# Substitutions in a minibinder against a thioesterase domain-containing protein

Our target was a thioesterase domain-containing protein from Alphaproteobacteria.

Target sequence: MSENTPSKPQLVTEGAFANWSTWGNGSDPFETLTGPFYMKPLPEGGYICAFMPEERHCNGMGNIHGGCLMTFADFALFAHCHDYMNEQPCVTMQFESQFVGGAKAGLLIESTAEIVRATRTMLFVRGVLSQVSKPVLAYSAILKRIGM

Starting binder sequence: GRDALQEAKDLVKEAIEDAYKIENEAIQVIVVEFYHFAKRSKDAKKLLKALKKMLKQIKKEKKKLKGKDREDAERAERVLEEVLKILEREEKQ

In silico complex, binder last:
């Protein structure tokens, strides 16, 4: 069904993230609620991903909520794999993470990742969320292309 | 060549770690973008060009800042200008 095909991320035209892209502009309801989360291609290939955490992203102890970090990592997984999807919808088949440090509101959280392997139907990914160059969450995941 | 590029990357990493602590969204986004470009760059000339662009953007955004945020942005700017001098010196040799 064409309505079930994932939408392209929309270019941001103003503000601090101008010329980055996002699904948090209403096209992804959950990322609109929890983000926005942003992606941008790098000149030599691949993507960077980032967002600005605010007080609304915090848990009751003043750190960024673990669920928020996992939601951002899931966004980043799709963003990092964008060029490998061949415009086919994908689903997260497996996701795991280790919370390795805390994060605070007011400073960007970023994701970097490595495509460990791409097969015809699957993408194997490892990534890290960082704040001020310190690791916050390590993650790995498997994306499966739907209909393959 | 390779020694100079690695020296520039090391200095950029140090400068950017300080710049990340500036609690200003526009400055942080500029710095994050440049940092990831610098980490992956294999070409000092391209890195020099990107650094000049980043400094121009920081100077523009700095004019909108005041107090501690402006002082922090000015400090980051000065450190990055020293990196610029290193890269320009190597380019001319």

Every structure here was predicted, and every verdict on binding was computed from those structures rather than measured.

## Glu23 to Asn, Glu25 to Phe, Phe37 to Ala

The design with Glu23 to Asn, Glu25 to Phe and Phe37 to Ala was predicted to bind about as tightly as the starting binder, which we kept. On binder helix 2, Phe25 retained glutamate's contacts with target Ala16, Phe17 and Met52 and added Leu108, while Ala37 still reached target Pro43. In the preceding loop, Asn23 gave up only faint contacts. Either these changes mattered little or they cancelled out.

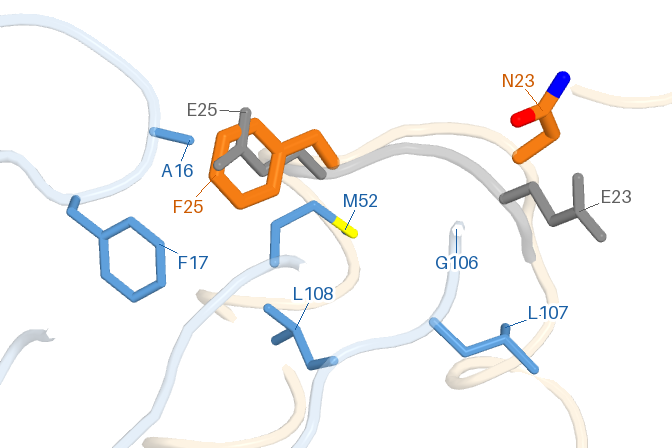
Glu25 to Phe and Glu23 to Asn, old side chains gray and new orange, with target Ala16, Phe17, Met52 and Leu108 in blue. Each close-up shows one of several predicted models, with close polar atoms joined by dashes; the text counts only contacts that most of the models share.

## Glu23 to Phe, Glu25 to Ser, Val29 to Asn

For predicted binding, combining Glu23 to Phe, Glu25 to Ser and Val29 to Asn was severely detrimental. The binder could not be placed reliably, leaving us only the old contacts. Its Val29 had nestled among target Ala16, Phe17, Trp20 and Leu108, a greasy patch that probably suited a polar amide poorly.

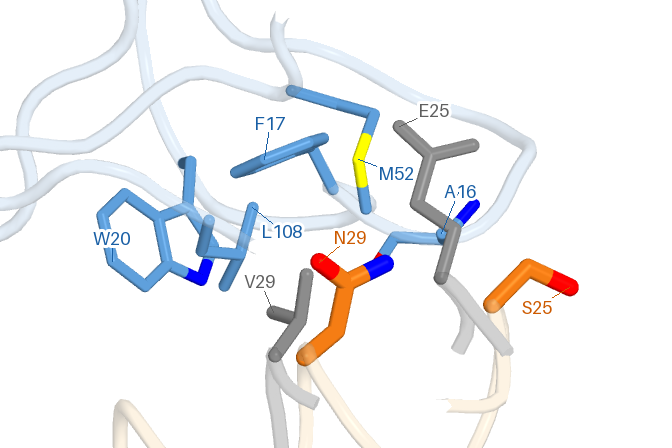
Val29 to Asn and Glu25 to Ser, laid onto the earlier pose, with target Ala16, Phe17, Trp20 and Leu108.

## Glu25 to Arg, Tyr35 to Glu

Bearing Glu25 to Arg and Tyr35 to Glu, the binder was predicted to bind less strongly. Arg25 formed a salt bridge with target Glu54 but left Ala16 and Phe17. Glu35, replacing a tyrosine that had grazed target Ser133, put negative charge beside target Glu110. Repulsion may have contributed, as may the lost hydrogen bond from binder Gln28 to target Gly106.

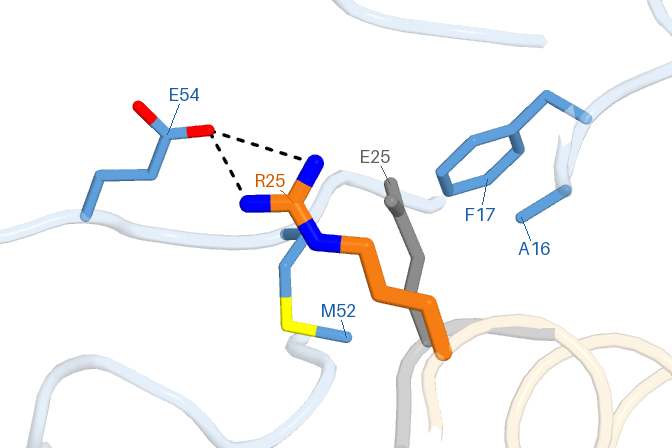
Glu25 to Arg, with target Ala16, Phe17, Met52 and Glu54.

## Tyr20 to Phe, Tyr35 to Phe, Phe37 to Gln

When we introduced Tyr20 to Phe, Tyr35 to Phe and Phe37 to Gln, predicted binding held about steady, and we carried none forward. On binder helix 1, Phe20 kept touching target Val132 but lacked the hydroxyl that had hydrogen-bonded to Glu110, suggesting that bond was dispensable. Phe35 still brushed target Ser133, and Gln37 still met target Pro43.

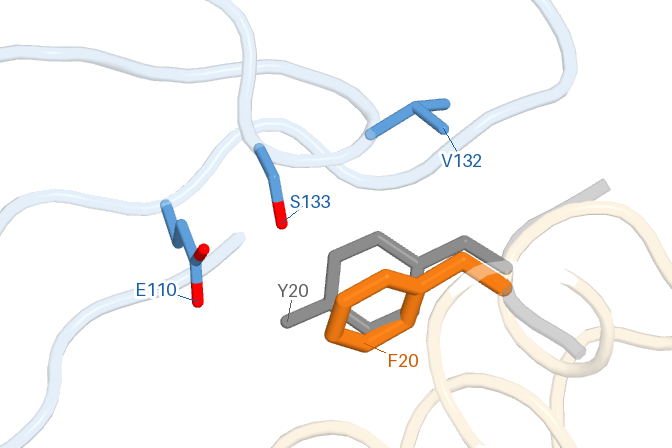
Tyr20 to Phe, with target Glu110, Val132 and Ser133.

## Gln28 to Arg, Lys46 to Glu

The design with Gln28 to Arg and Lys46 to Glu was predicted to bind far less tightly than the best design so far. Binder Gln28, on helix 2, had hydrogen-bonded to the backbone of target Gly106 and Leu108, whereas the longer arginine merely skimmed them. That loss seemed the likelier cause, since Lys46, on binder helix 3, had hardly reached target Glu44.

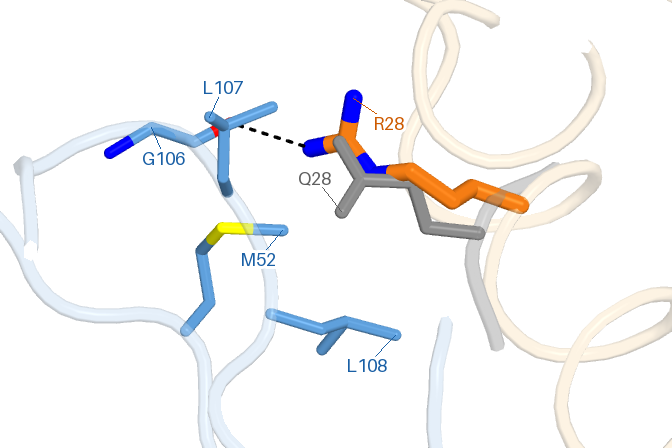
Gln28 to Arg, with target Met52, Gly106, Leu107 and Leu108.

## Tyr20 to Gly, Gln28 to Leu, Ser41 to Asp

As far as modelled binding went, Tyr20 to Gly, Gln28 to Leu and Ser41 to Asp were together highly detrimental. No trustworthy arrangement emerged, and chemistry offered several suspects. Leucine could not make glutamine's side-chain hydrogen bonds, glycine removed the ring lying against target Val132, and aspartate put a like charge in a binder loop near target Glu44.

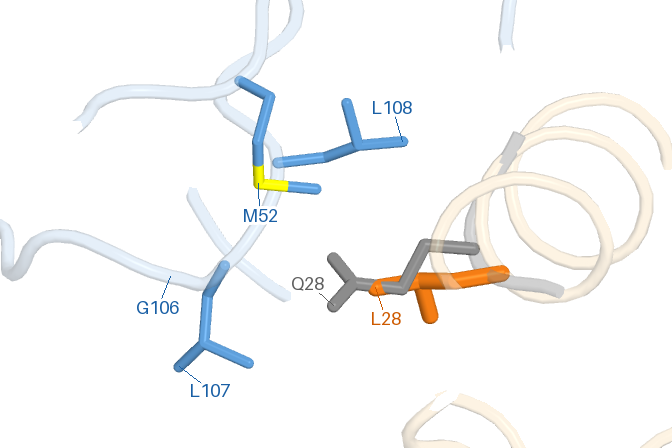
Gln28 to Leu, with target Met52, Gly106, Leu107 and Leu108.

## Gln28 to Lys, Glu33 to Val

Carrying Gln28 to Lys and Glu33 to Val, the binder was expected to bind much less strongly. Its position on the target was uncertain. Glutamine can both donate and accept hydrogen bonds, whereas charged lysine only donates, and valine could not replace the salt bridge from binder Glu33 to target Lys40. Either loss might have been responsible.

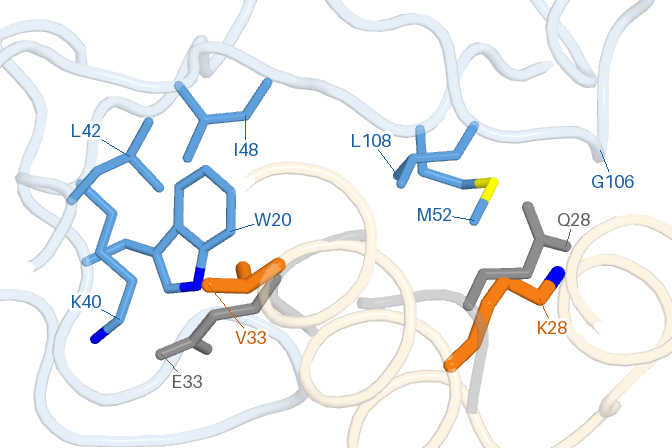
Glu33 to Val and Gln28 to Lys, with target Lys40, Gly106 and Leu108.

## Val29 to Leu, Arg40 to Ala

When we introduced Val29 to Leu and Arg40 to Ala, we saw looser predicted binding. Binder Leu29 touched the same hydrophobic residues as valine. Binder Arg40 had rested against target Leu42 and hydrogen-bonded to the Gly45 backbone, while alanine only grazed target Glu44. Shortening that side chain may have cost useful packing, although crowding by leucine remained possible.

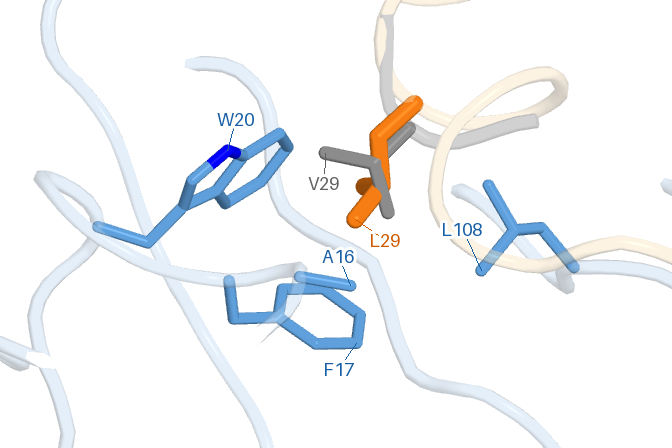
Val29 to Leu, with target Ala16, Phe17, Trp20 and Leu108.

## Val32 to Glu, Glu33 to Lys, Arg40 to Asp

The design with Val32 to Glu, Glu33 to Lys and Arg40 to Asp was computed to bind far less tightly than the best design so far. It found no dependable placement. In the earlier geometry, Glu32 would have pressed a charge against target Leu108, and Lys33 would have faced target Lys40, plausibly turning attraction into repulsion.

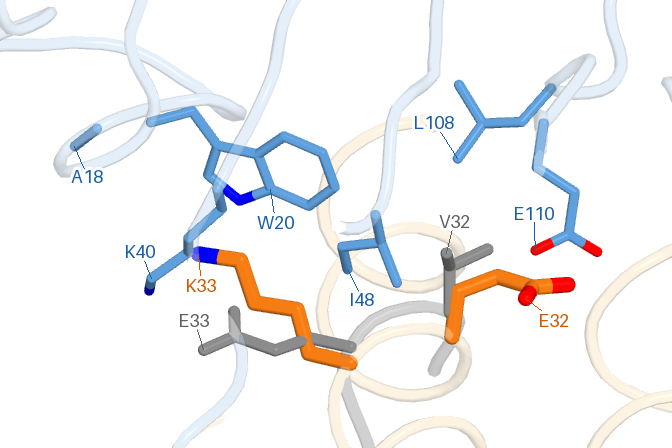
Val32 to Glu and Glu33 to Lys, laid onto the earlier pose, with target Lys40, Leu108 and Glu110.

## Glu25 to Trp, Gln28 to Trp, Lys46 to Tyr

For predicted binding, Glu25 to Trp, Gln28 to Trp and Lys46 to Tyr were jointly very damaging, so the starting binder remained the best design so far. The complex was too uncertain to read contacts from. Bulky rings on neighbouring helical turns may have been hard to fit, particularly where glutamine had reached the target backbone.

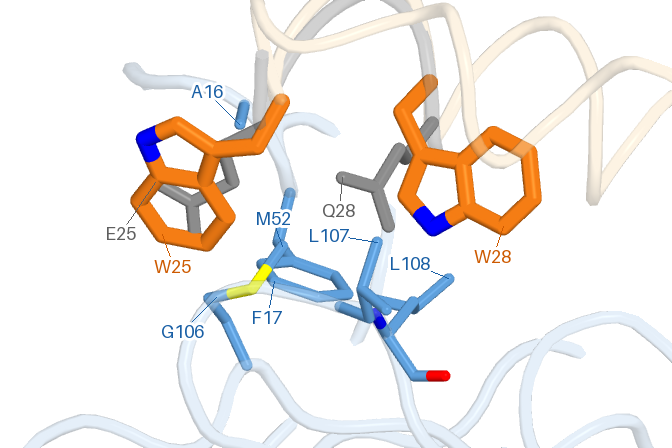
Gln28 to Trp and Glu25 to Trp, with target Phe17, Met52, Gly106 and Leu108.

## Ala26 to Val, Phe37 to Arg

Bearing Ala26 to Val and Phe37 to Arg, the binder was predicted to bind more strongly, and we carried both forward. Val26 turned a glancing touch on target Ala16 into real packing. Where phenylalanine had met only target Pro43, Arg37 lay along Leu42, Pro43 and Glu44 and formed a salt bridge with that glutamate. Binder Arg40 also gained contact with it. A long, positively tipped side chain apparently suited this acidic loop, though either substitution could have supplied the gain.

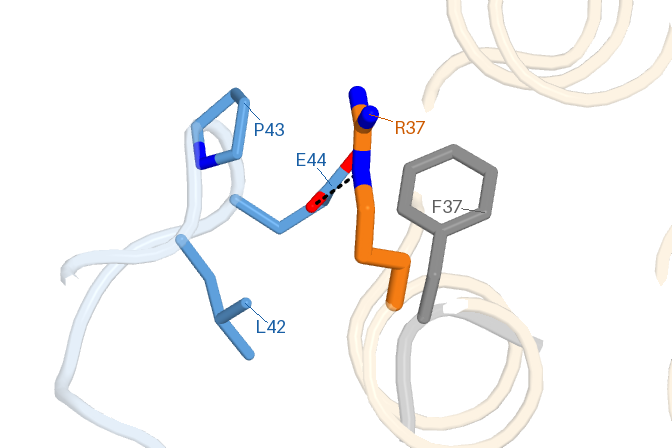
Phe37 to Arg, with target Leu42, Pro43 and Glu44.

## Lys13 to Glu, Tyr20 to His, Glu23 to Arg

When we added Lys13 to Glu, Tyr20 to His and Glu23 to Arg, predicted binding tightened, making this the best design so far. Binder Glu23 had lacked a lasting contact, but Arg23 hydrogen-bonded to the backbone of target Ala105 and lay against Gly106 and Leu107. His20 lost the bond to target Glu110, kept Val132 and gained Ser133. Binder position 13 stayed off the interface, so the other substitutions seemed likelier contributors.

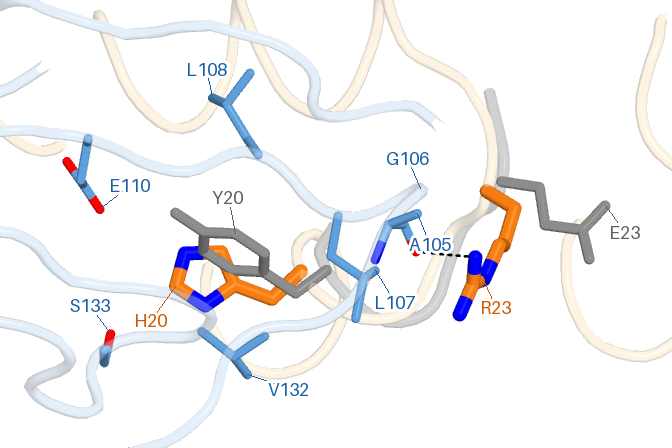
Tyr20 to His and Glu23 to Arg, with target Ala105, Leu107, Glu110, Val132 and Ser133.

## Arg23 to Ala, Glu33 to Asn, His36 to Tyr

The design with Arg23 to Ala, Glu33 to Asn and His36 to Tyr was predicted to bind much less tightly than the best design so far. Ala23 let go of the target loop, Asn33 lost the salt bridge to target Lys40, and binder Arg37 lost its bridge to target Glu44. Tyr36 kept histidine's hydrogen bond to target Glu110 and even reached Thr112, but that extra packing apparently could not compensate.

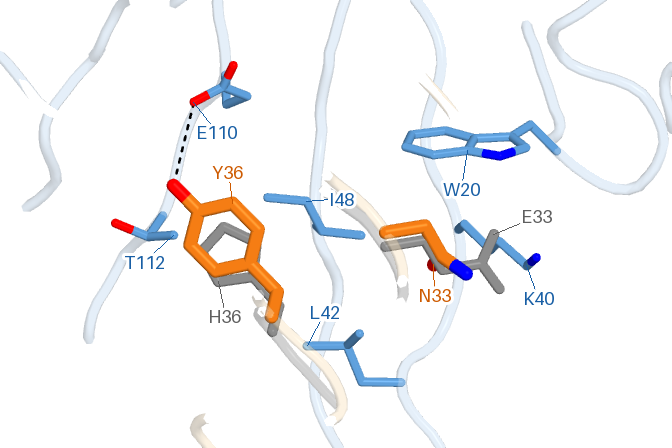
His36 to Tyr and Glu33 to Asn, with target Lys40, Ile48, Glu110 and Thr112.

## Gln28 to Glu, Arg37 to Lys

As far as computed binding went, pairing Gln28 to Glu with Arg37 to Lys was severely detrimental. Although both substitutions looked conservative, no convincing complex formed. Lysine kept the positive charge, with less reach. Glutamate kept glutamine's shape but could not donate a hydrogen bond to the target backbone, perhaps the more serious change.

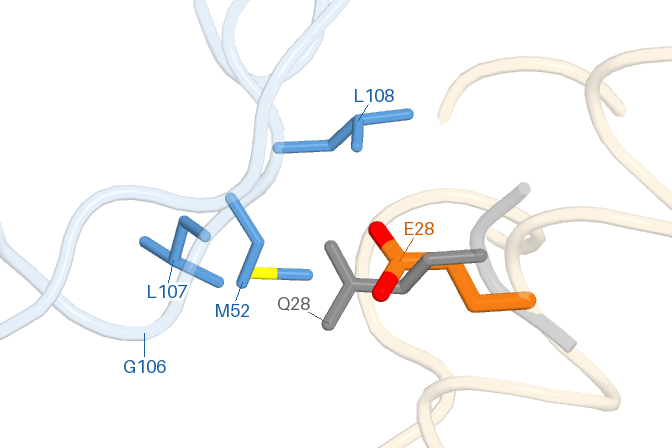
Gln28 to Glu, with target Met52, Gly106, Leu107 and Leu108.

## Val26 to Ala, Val29 to Ala, Glu33 to Ala

With Val26 to Ala, Val29 to Ala and Glu33 to Ala, the binder was expected to bind far less strongly. Ala26 still touched target Ala16, but Ala29 lost target Ala16 and Leu108, keeping Phe17 and Trp20. Ala33 met target Trp20 and Lys40 without a salt bridge. Thinner packing and the missing charge pair probably shared the blame.

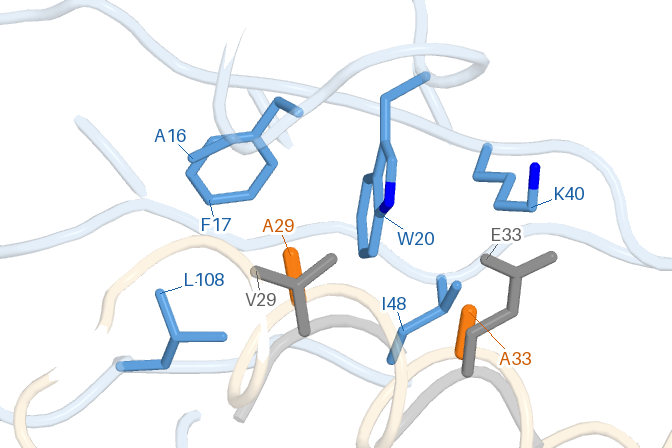
Val29 to Ala and Glu33 to Ala, with target Ala16, Trp20, Lys40 and Leu108.

## Glu25 to Pro, Arg40 to Leu, Lys60 to Ala

When we introduced Glu25 to Pro, Arg40 to Leu and Lys60 to Ala, we saw tighter predicted binding and kept all three. The contacts did not explain this. Pro25 only brushed target Ala16 and Met52, Leu40 kept target Glu44 but lost Leu42, and binder position 60 stayed off the interface. Binder Arg23 even lost its hydrogen bond to target Ala105. Proline might have steadied the start of helix 2, but that was conjecture.

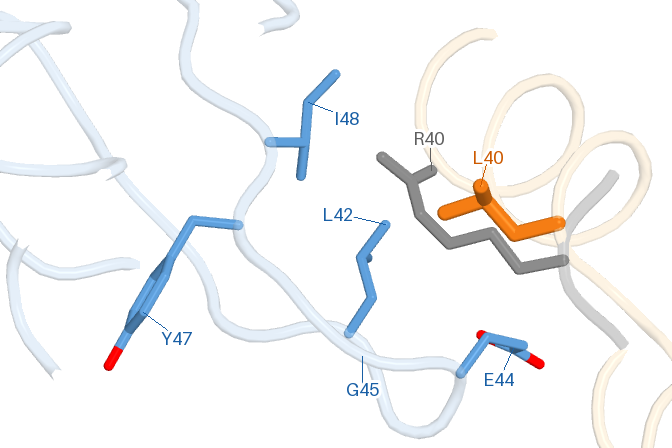
Arg40 to Leu, with target Leu42, Glu44 and Gly45.

## Val31 to Ala, His36 to Thr, Lys46 to Arg

The design with Val31 to Ala, His36 to Thr and Lys46 to Arg was modelled as binding far less tightly than the best design so far. Binder position 31 had no stable target contact either way. The shorter Thr36 kept target Ile48 but lost both packing and hydrogen bonding with Glu110. That loss may have outweighed Arg46 reaching target Glu44 and binder Arg23 regaining its bond to target Ala105.

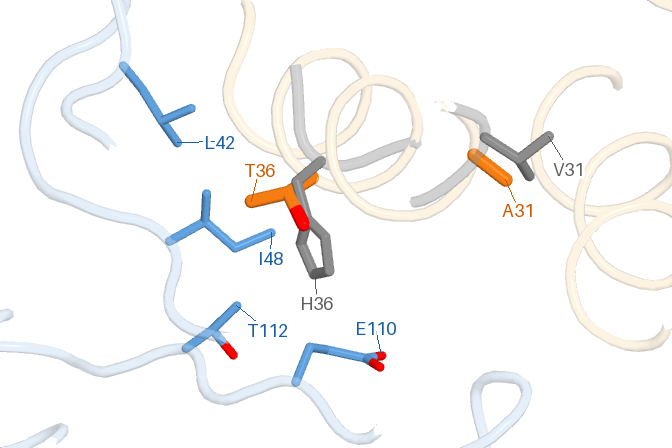
His36 to Thr and Val31 to Ala, with target Ile48, Glu110 and Thr112.

## Pro25 to Glu, Gln28 to Met, Arg37 to Trp

For predicted binding, combining Pro25 to Glu, Gln28 to Met and Arg37 to Trp was strongly detrimental. Glu25 settled more firmly against target Ala16 and Met52. However, Met28 touched target Met52 and Leu108 without the backbone hydrogen bonds, and Trp37 covered target Leu42 and Pro43 without the Glu44 salt bridge. Hydrophobic contact seemed a poor exchange for those polar interactions.

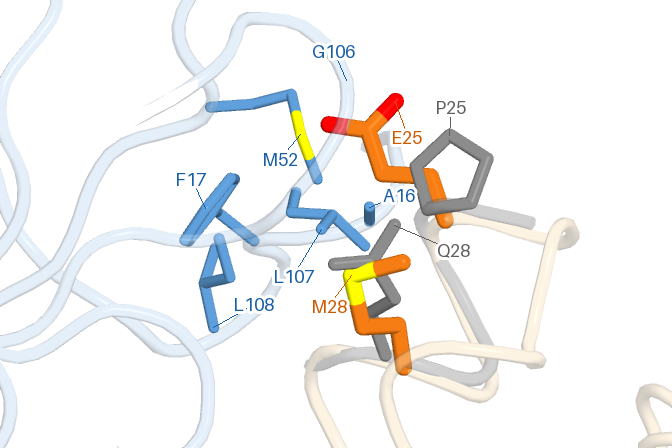
Gln28 to Met and Pro25 to Glu, with target Ala16, Met52, Gly106 and Leu108.

## The resulting binder and what this target wanted

The best design overall carried Lys13 to Glu, Tyr20 to His, Glu23 to Arg, Glu25 to Pro, Ala26 to Val, Phe37 to Arg, Arg40 to Leu and Lys60 to Ala. It was predicted to bind far more tightly than the starting binder, with a confidently modelled interface.

Final binder sequence: GRDALQEAKDLVEEAIEDAHKIRNPVIQVIVVEFYHRAKLSKDAKKLLKALKKMLKQIKAEKKKLKGKDREDAERAERVLEEVLKILEREEKQ

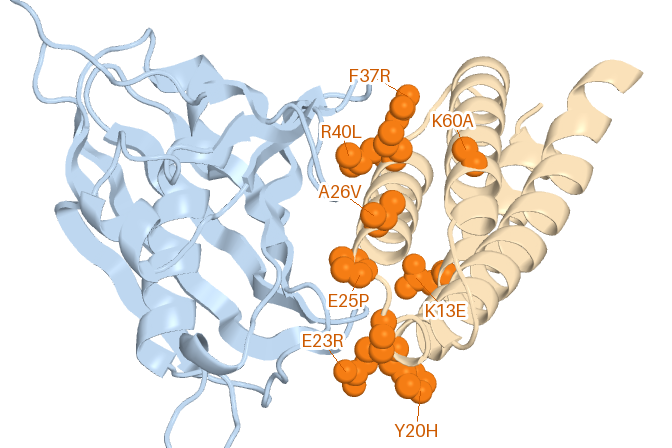
The whole final complex, target pale blue and binder pale orange, with side chains that differ from the start as orange spheres.

So what did the predictions favor? Because substitutions always came in groups, each preference was an inference. Binder helix 2 carried most of the interface, with the Gln28 amide bonding to the backbone of target Gly106 and Leu108. Compact hydrophobic side chains at binder positions 26, 29 and 32 covered the patch of target Ala16, Phe17, Trp20 and Leu108. Further along, the predictions favored an acid at 33 for target Lys40, histidine at 36 for target Ile48 and Glu110, and arginine at 37 for target Glu44.

The edges were more forgiving: binder His20, Arg23, Pro25 and Leu40 all arrived in improved designs. The predictions argued against replacing binder Gln28, Glu33 or His36, shrinking Val29, putting polar groups at 29 or 32, and setting like charges opposite target Lys40 or Glu110.